# Substitutions in an antibody Fv against a bacterial imine deaminase

The surface this antibody covers lies near the N-terminus of a bacterial reactive intermediate/imine deaminase: a short strand, the proline-rich loop that follows it, and part of a second loop. Every structure and outcome here is a computational prediction, untested by experiment.

Target: MTPPKIILVPDLPTANPTYNHAVRLGDTIYVSGQIGIDPTTGELVSGGQIAEYQQALRNLETILQAAGSSLQRVVKTTIYMTDVSQLPALNRIYAGFFPLAPPAKTGVEVSRLAVGAKIEIEAIAAAGE

Starting Fv: VH: EVQLVESGGGLVQPKGSLKLSCAASGFKLRSFPMNWVRQAPGKGLEWVARIYKEGNDSVTYYADSVKDRFTISRDDSQSMLYLQMNNLKTEDTAMYYCVRGYFKYWGQGTSVTVSS VL: DIQMTQSPASLSASVGETVTITCRASGNIGNNLAWFQQKQGKSPQLLVYNADTLEDGVPSRFSGSGSGTQYSLKINSLQPEDFGSYYCQHIDYNSVTFGGGTKLEIK

Computed backbone of the complex, before any changes:
């Protein structure tokens, strides 16, 4: 029985200390929902849902790399968006981050997200390269 | 570049008060939990207080040794962290450090001496 | 609250030796443990986080290990710049606990 391992990335902002950036259980990594926070400034990037999505995906990649994984190892994503009408543009951005063998995907429109974010993405990934 | 600069230390008599400040730059203070850590001369590190945001409210926690005497606070718009220290005791004599979230970034410290 | 018991309190060693510093938690903290180095007159510096992950720029002669309640920091082939004090640390949402420290001195 493999105990869970926390993944905490000291350079990345967190909403609060009650959860970790990711948790690894055996060969599987569960990544906390990422929003479009610029890791340098700690603020949501300007440019609305589109710009926030690009940053959230970069933040996801940073956490996966710290966990010894990569975007290429992601098997499932769930995207929480506040404006589903932008889905074609969001899909083009997503394809740039997952160009080969993309993961299983869920997209859903929600009323609001924490911190006033306009989009959030969580992921499940395989450990390793 | 992340920087933390403490100020406000000095010599104070027992039962006195002192307010420490920490100027933060290179990041949004709101996005990170913040801590004060102290180190008495020749002694180890002792965590003093922590503050983080939960929604619009600030959540604070304190070491038992300073609870009800010290108050941690922040002004996110000015990028300032504070430690109000009341009813000071000689055992509060220490170097006080301002520390970001997960303790990668530390200030250089400000010295507090509580002596008659 | 979790208490951290660090040993030894002091340690003398020569350049080139390998040393191990240990930390014991009063309860299961998983891999939620960090190690810090503090040189004389300086602020502490993060060495290891998540029990076994080296911070960027930390030499590979440092390594962290352990889980549950028992943790170790190992320093292979000591260099002159490695002498100083070392602390383990656990972070909870409502508290932060440091070990008592280990002073590593040149023999």

Binder residues are marked HC (heavy chain) or LC (light chain), and unmarked residues belong to the target. Numbering runs sequentially along each chain. Each trial is compared with the parent sequence, the best design up to that point.

## Trial 1: HC F32->Y / LC N32->H

Per the model, HC F32->Y / LC N32->H probably lowers affinity sharply. In the parent, HC F32 in CDR-H1 rests against L12 and P13, while LC N32 in CDR-L1 meets I6. The variant cannot be placed reliably, so neither substitution can be singled out.

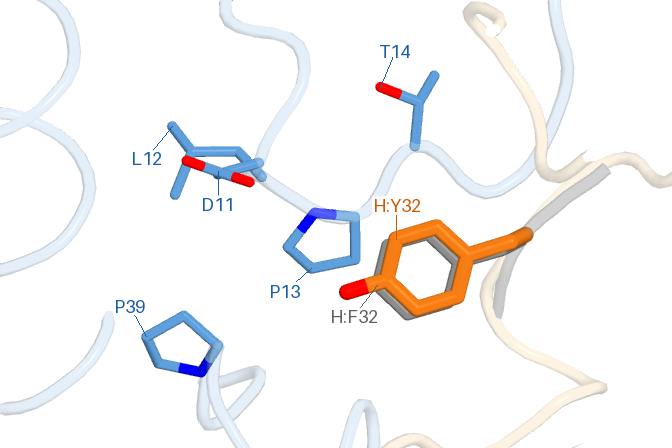
HC F32->Y near target D11, L12, P13, T14 and P39, with the old side chain gray, the new one orange and the target blue. Dashes in these pictures mark polar contacts in a single prediction; the text counts only contacts that most of the models share.

## Trial 2: HC N56->F

With HC N56->F applied, binding is presumably reduced. Neither side chain at this CDR-H2 position keeps steady contact with the target. Elsewhere, LC Y49 picks up L8, which does not explain the decline.

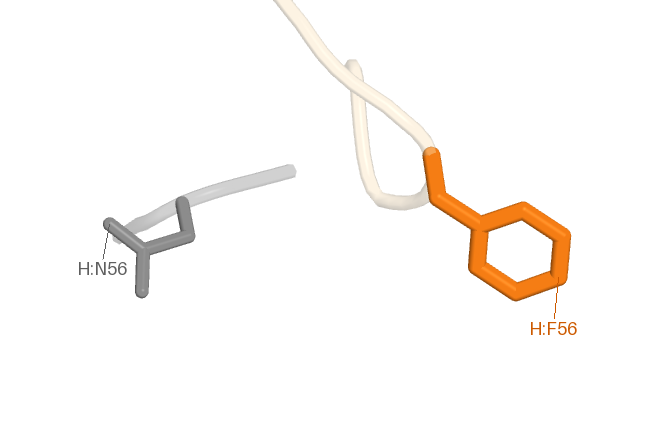
HC N56->F, with the old binder laid onto the new pose and no target residue near enough to draw.

## Trial 3: HC F32->Y / HC R100->T

What HC F32->Y / HC R100->T does, by prediction, is cut binding severely. HC R100 in CDR-H3 only grazes P10 and D11 in the parent, and the variant has no dependable pose. Both tyrosine variants have now fared badly, perhaps because a hydroxyl suits nonpolar L12 and P13 poorly, but each carries a second change.

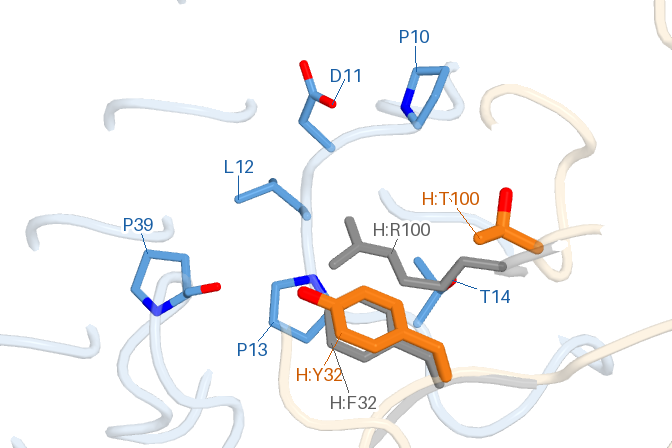
HC F32->Y / HC R100->T beside target P10 through T14 and P39.

## Trial 4: LC Y93->I

As long as LC Y93->I is included, the binder is expected to track the parent sequence closely. Isoleucine at this CDR-L3 position lies against T18 just as tyrosine does, suggesting that the contact needs no aromatic ring. The parent keeps its tyrosine.

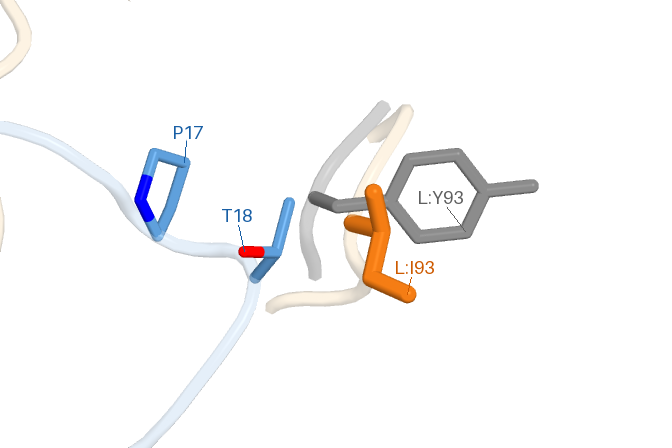
LC Y93->I next to target P17 and T18.

## Trial 5: HC F32->W / HC K104->L

Per the model, HC F32->W / HC K104->L probably boosts affinity. Tryptophan keeps L12 and P13 and extends to P10 and D11. In CDR-H3, HC L104 still touches D11 but gives up lysine's salt bridge and its contact with P10. HC Y105 also loses a hydrogen bond to D11.

Broader nonpolar coverage may outweigh those polar links, which compete with water, though the credit cannot be divided between the substitutions. Both enter the parent sequence.

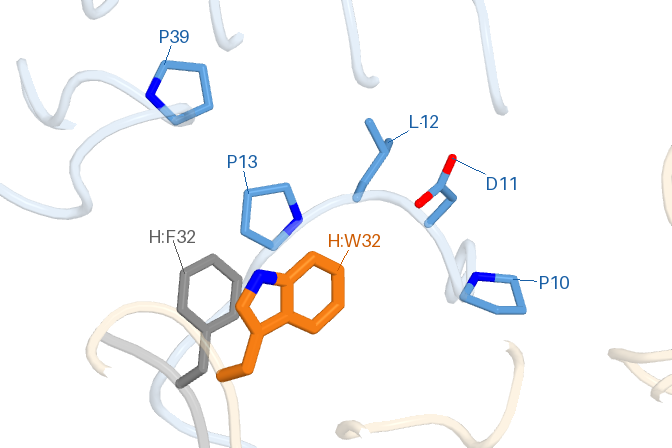
HC F32->W alongside target P10, D11, L12, P13 and P39.

## Trial 6: HC Y102->Q / LC Y93->I

With HC Y102->Q / LC Y93->I applied, binding is presumably weakened. HC Y102 in CDR-H3 spans L8, P10, T14 and P17. Glutamine keeps the first two and hydrogen-bonds to T14 and the L12 backbone, but misses P17. Hydrogen bonds from HC S31 to A15 and LC N50 to L8 also disappear.

LC I93 still meets T18 and was neutral in the earlier parent, so the lost ring at HC 102 is the likelier cause.

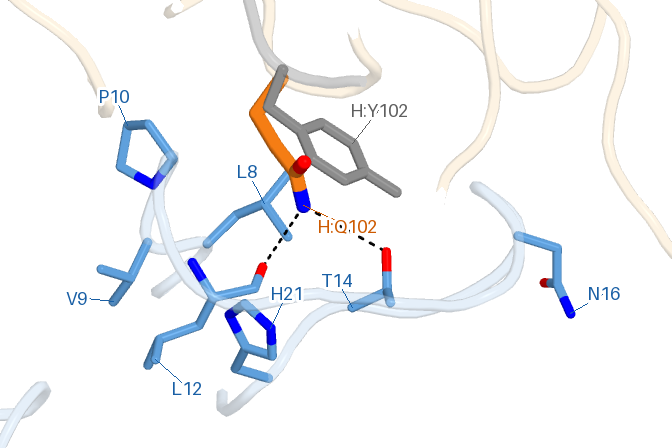
HC Y102->Q among target L8, V9, P10, L12, T14, N16 and H21.

## Trial 7: HC W32->F / LC Y93->H

What HC W32->F / LC Y93->H does in the model is reduce binding greatly. Phenylalanine reaches only P13, where tryptophan covers P10 through P13. LC H93 leaves T18 and merely brushes P17, and LC N31 loses I6. New CDR-H1 contacts with T41, G42 and E43 apparently do not compensate. Either substitution could be responsible.

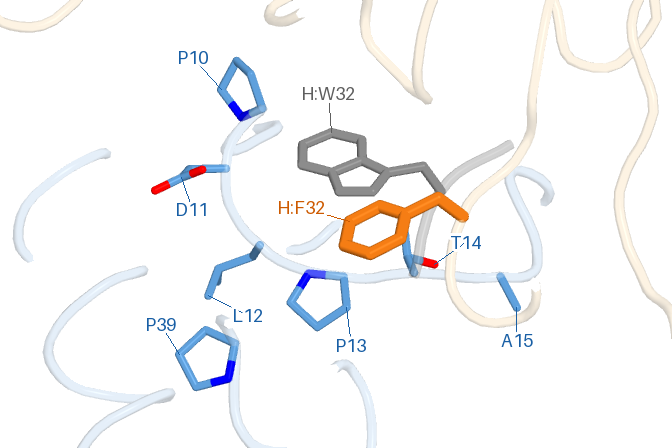
HC W32->F beside target P10 through A15 and P39.

## Trial 8: HC S31->I / LC Y93->Q

As long as HC S31->I / LC Y93->Q is included, the binder is predicted to underperform the parent sequence. HC S31 in CDR-H1 makes a backbone-to-backbone hydrogen bond with A15, whereas isoleucine leans on P13 and G42. LC Q93 retains T18, but HC W32 loses P10, HC P33 loses A15 and HC Y102 loses T14. The branched side chain may displace the loop, though glutamine could contribute.

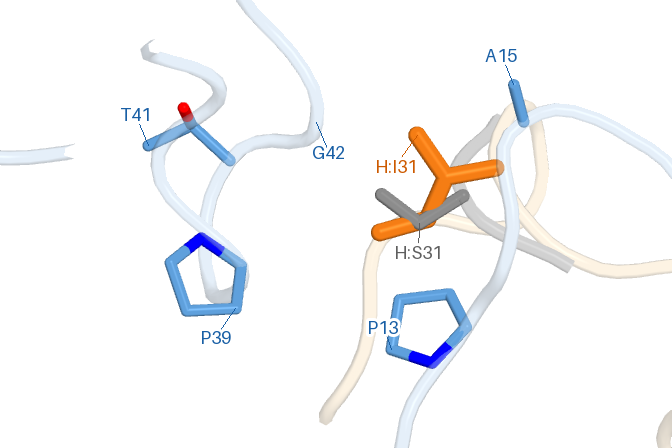
HC S31->I near target P13, A15, P39, T41 and G42.

## Trial 9: HC Y102->L

Per the model, HC Y102->L probably lowers affinity by a wide margin. Leucine holds L8 and P10 but falls short of T14 and P17. HC S31's bond to A15 and HC W32's contact with P10 go too. Taken with the glutamine variant, this suggests that the site needs both tyrosine's broad ring and its polar tip.

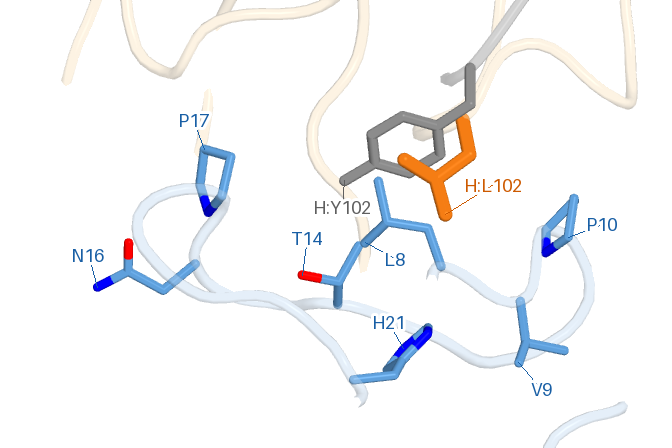
HC Y102->L among target L8, V9, P10, T14, N16, P17 and H21.

## Trial 10: HC Y52->N / LC Y93->N

With HC Y52->N / LC Y93->N applied, binding is presumably much reduced. In the parent, HC Y52 in CDR-H2 covers N16 and P17, and LC Y93 covers T18. The variant's placement is uncertain. Shrinking both rings may leave this stretch unsupported, but their effects cannot be separated.

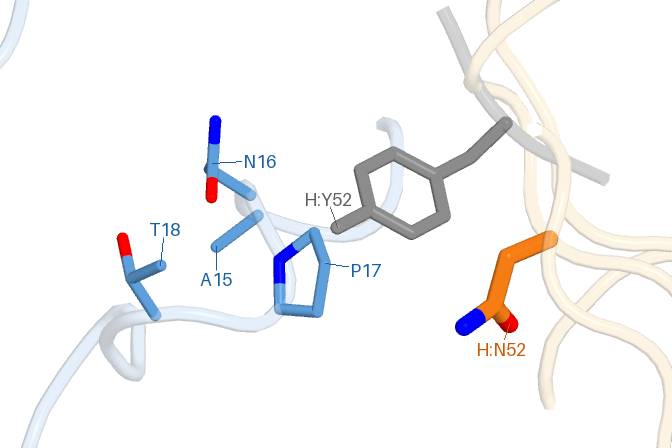
HC Y52->N facing target A15, N16, P17 and T18.

## Trial 11: HC S31->A

What HC S31->A does, as modelled, is leave binding about where it was. The hydrogen bond with A15 survives, as it uses only backbone atoms. Serine's hydroxyl seems dispensable, and small size may matter more. The parent retains serine.

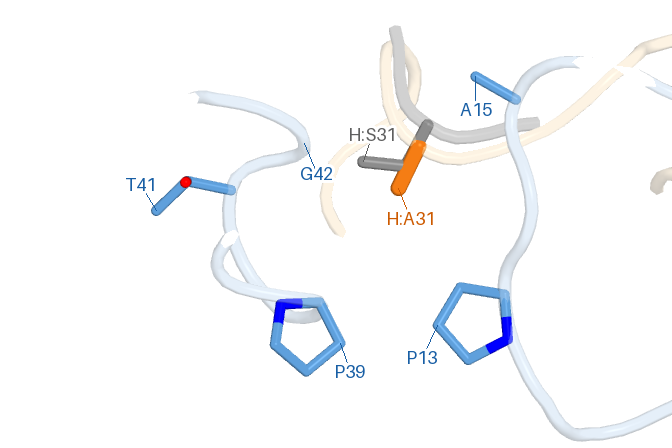
HC S31->A near target P13, A15, P39, T41 and G42.

## Trial 12: LC N31->E

As long as LC N31->E is included, the binder is expected to trail the parent sequence. LC N31 in CDR-L1 touches K5 and I6 and hydrogen-bonds to the I6 backbone. Glutamate forms a salt bridge with K5 but lets go of I6, while HC Y102 loses P17. LC G30 gains a backbone bond to I6 and HC K28 trades T41 for a salt bridge with E43, yet asparagine's close fit to the strand seems worth more.

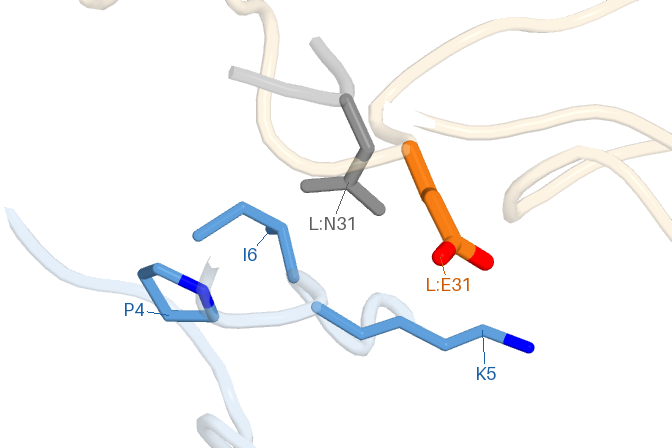
LC N31->E beside target P4, K5 and I6.

## Trial 13: LC N50->W / LC Y93->V

Per the model, LC N50->W / LC Y93->V probably lowers affinity steeply. The substitutions replace a CDR-L2 asparagine that hydrogen-bonds to the L8 backbone and the tyrosine against T18. No trustworthy pose emerges. Tryptophan may be too bulky here, although valine is not tested alone.

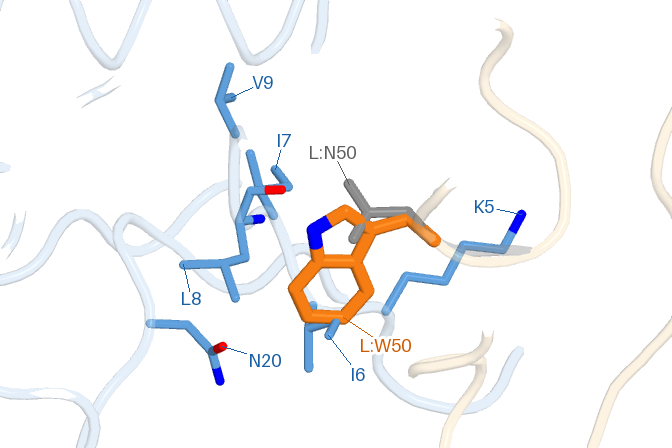
LC N50->W, with the variant laid onto the earlier design's pose, near target K5 through V9 and N20.

## Trial 14: HC Y52->W / HC L104->Y

With HC Y52->W / HC L104->Y applied, binding is presumably far weaker. Both side chains grow, one at N16 and P17 and the other at D11. Crowding is plausible, but the model settles on no clear arrangement, leaving the cause open.

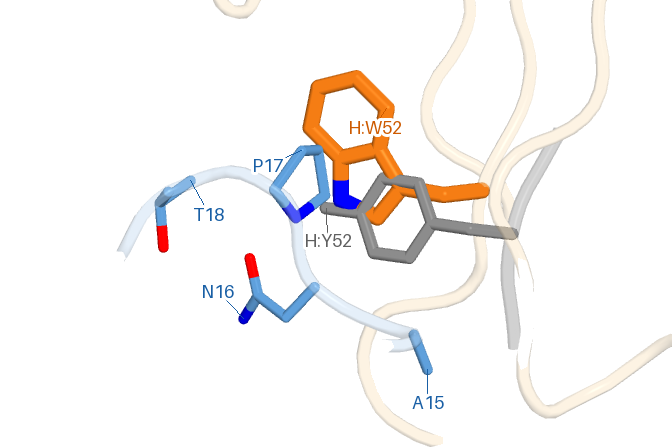
HC Y52->W facing target A15, N16, P17 and T18.

## Trial 15: HC K28->G

What HC K28->G does, by prediction, is boost binding. Lysine at this CDR-H1 position rests on T41, whereas glycine only skims T40, T41 and G42. HC Y102 gains a hydrogen bond to T14, while HC S31 and HC P33 lose A15 and HC W32 loses P10.

The contacts alone do not explain the gain, though glycine's flexibility may let the loop settle more comfortably. The substitution joins the parent sequence.

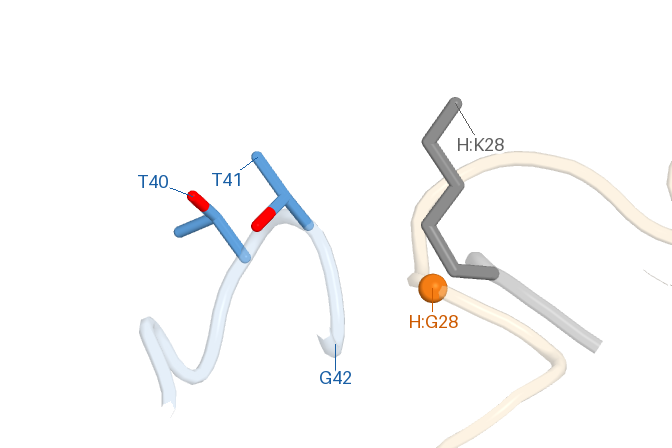
HC K28->G next to target T40, T41 and G42.

## Trial 16: LC N31->K

As long as LC N31->K is included, the binder is predicted to fall far behind the parent sequence. Lysine touches K5 but loses I6 and its backbone hydrogen bond. LC N50 gains contact with I7 and L8, while LC Y93 loses P17. Both charged replacements thus forfeit asparagine's hold on I6, and repulsion from K5 may add to lysine's penalty.

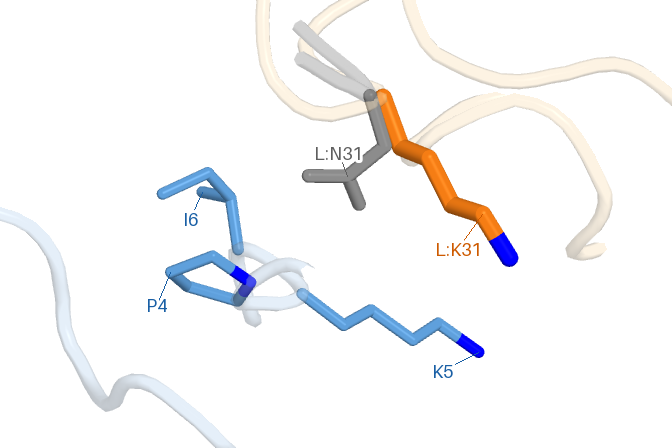
LC N31->K beside target P4, K5 and I6.

## The resulting design

The best design comes from trial 15 and carries HC K28->G / HC F32->W / HC K104->L. Its predicted binding is far better than that of the starting Fv, and its interface is modelled with confidence.

Final Fv: VH: EVQLVESGGGLVQPKGSLKLSCAASGFGLRSWPMNWVRQAPGKGLEWVARIYKEGNDSVTYYADSVKDRFTISRDDSQSMLYLQMNNLKTEDTAMYYCVRGYFLYWGQGTSVTVSS VL: DIQMTQSPASLSASVGETVTITCRASGNIGNNLAWFQQKQGKSPQLLVYNADTLEDGVPSRFSGSGSGTQYSLKINSLQPEDFGSYYCQHIDYNSVTFGGGTKLEIK

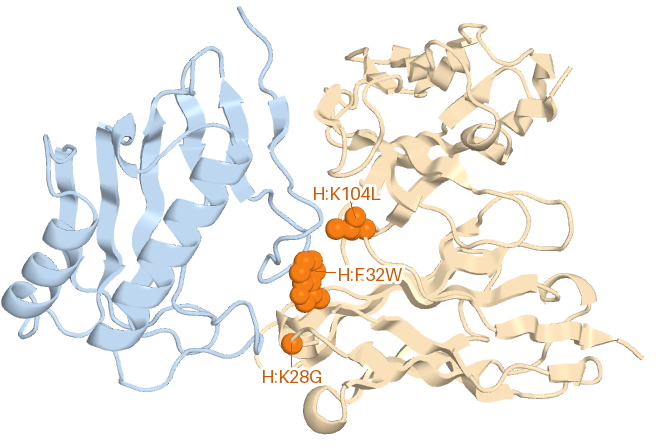
The whole final complex, with the target pale blue, the binder pale orange and side chains that differ from the start as orange spheres.

## What this target wants

The predictions favor broad aromatic coverage of the proline-rich loop. Tyrosine at HC 102 contacts L8 and P10 and hydrogen-bonds to T14. Tryptophan at HC 32 covers D11 through P13, and is favored as a pair with leucine at HC 104, against P10 and D11. HC R100 supplies the salt bridge to D11, and LC L46 and LC Y49 flank P10. Farther along, HC P33, HC R50 and HC Y52 surround P17.

Along the strand, the model favors short amides that bond to the target's backbone: LC N31 at I6 and, less directly tested, LC N50 at L8. It prefers glycine to lysine at HC 28, accepts serine or alanine at HC 31, and tolerates tyrosine or isoleucine at LC 93, against T18.

The predictions argue against either charge at LC 31, leucine or glutamine at HC 102, and phenylalanine at HC 56. Tyrosine at HC 32, bulk at HC 31 or LC 50, and replacing HC Y52 also look unfavorable, though that evidence comes only from paired substitutions.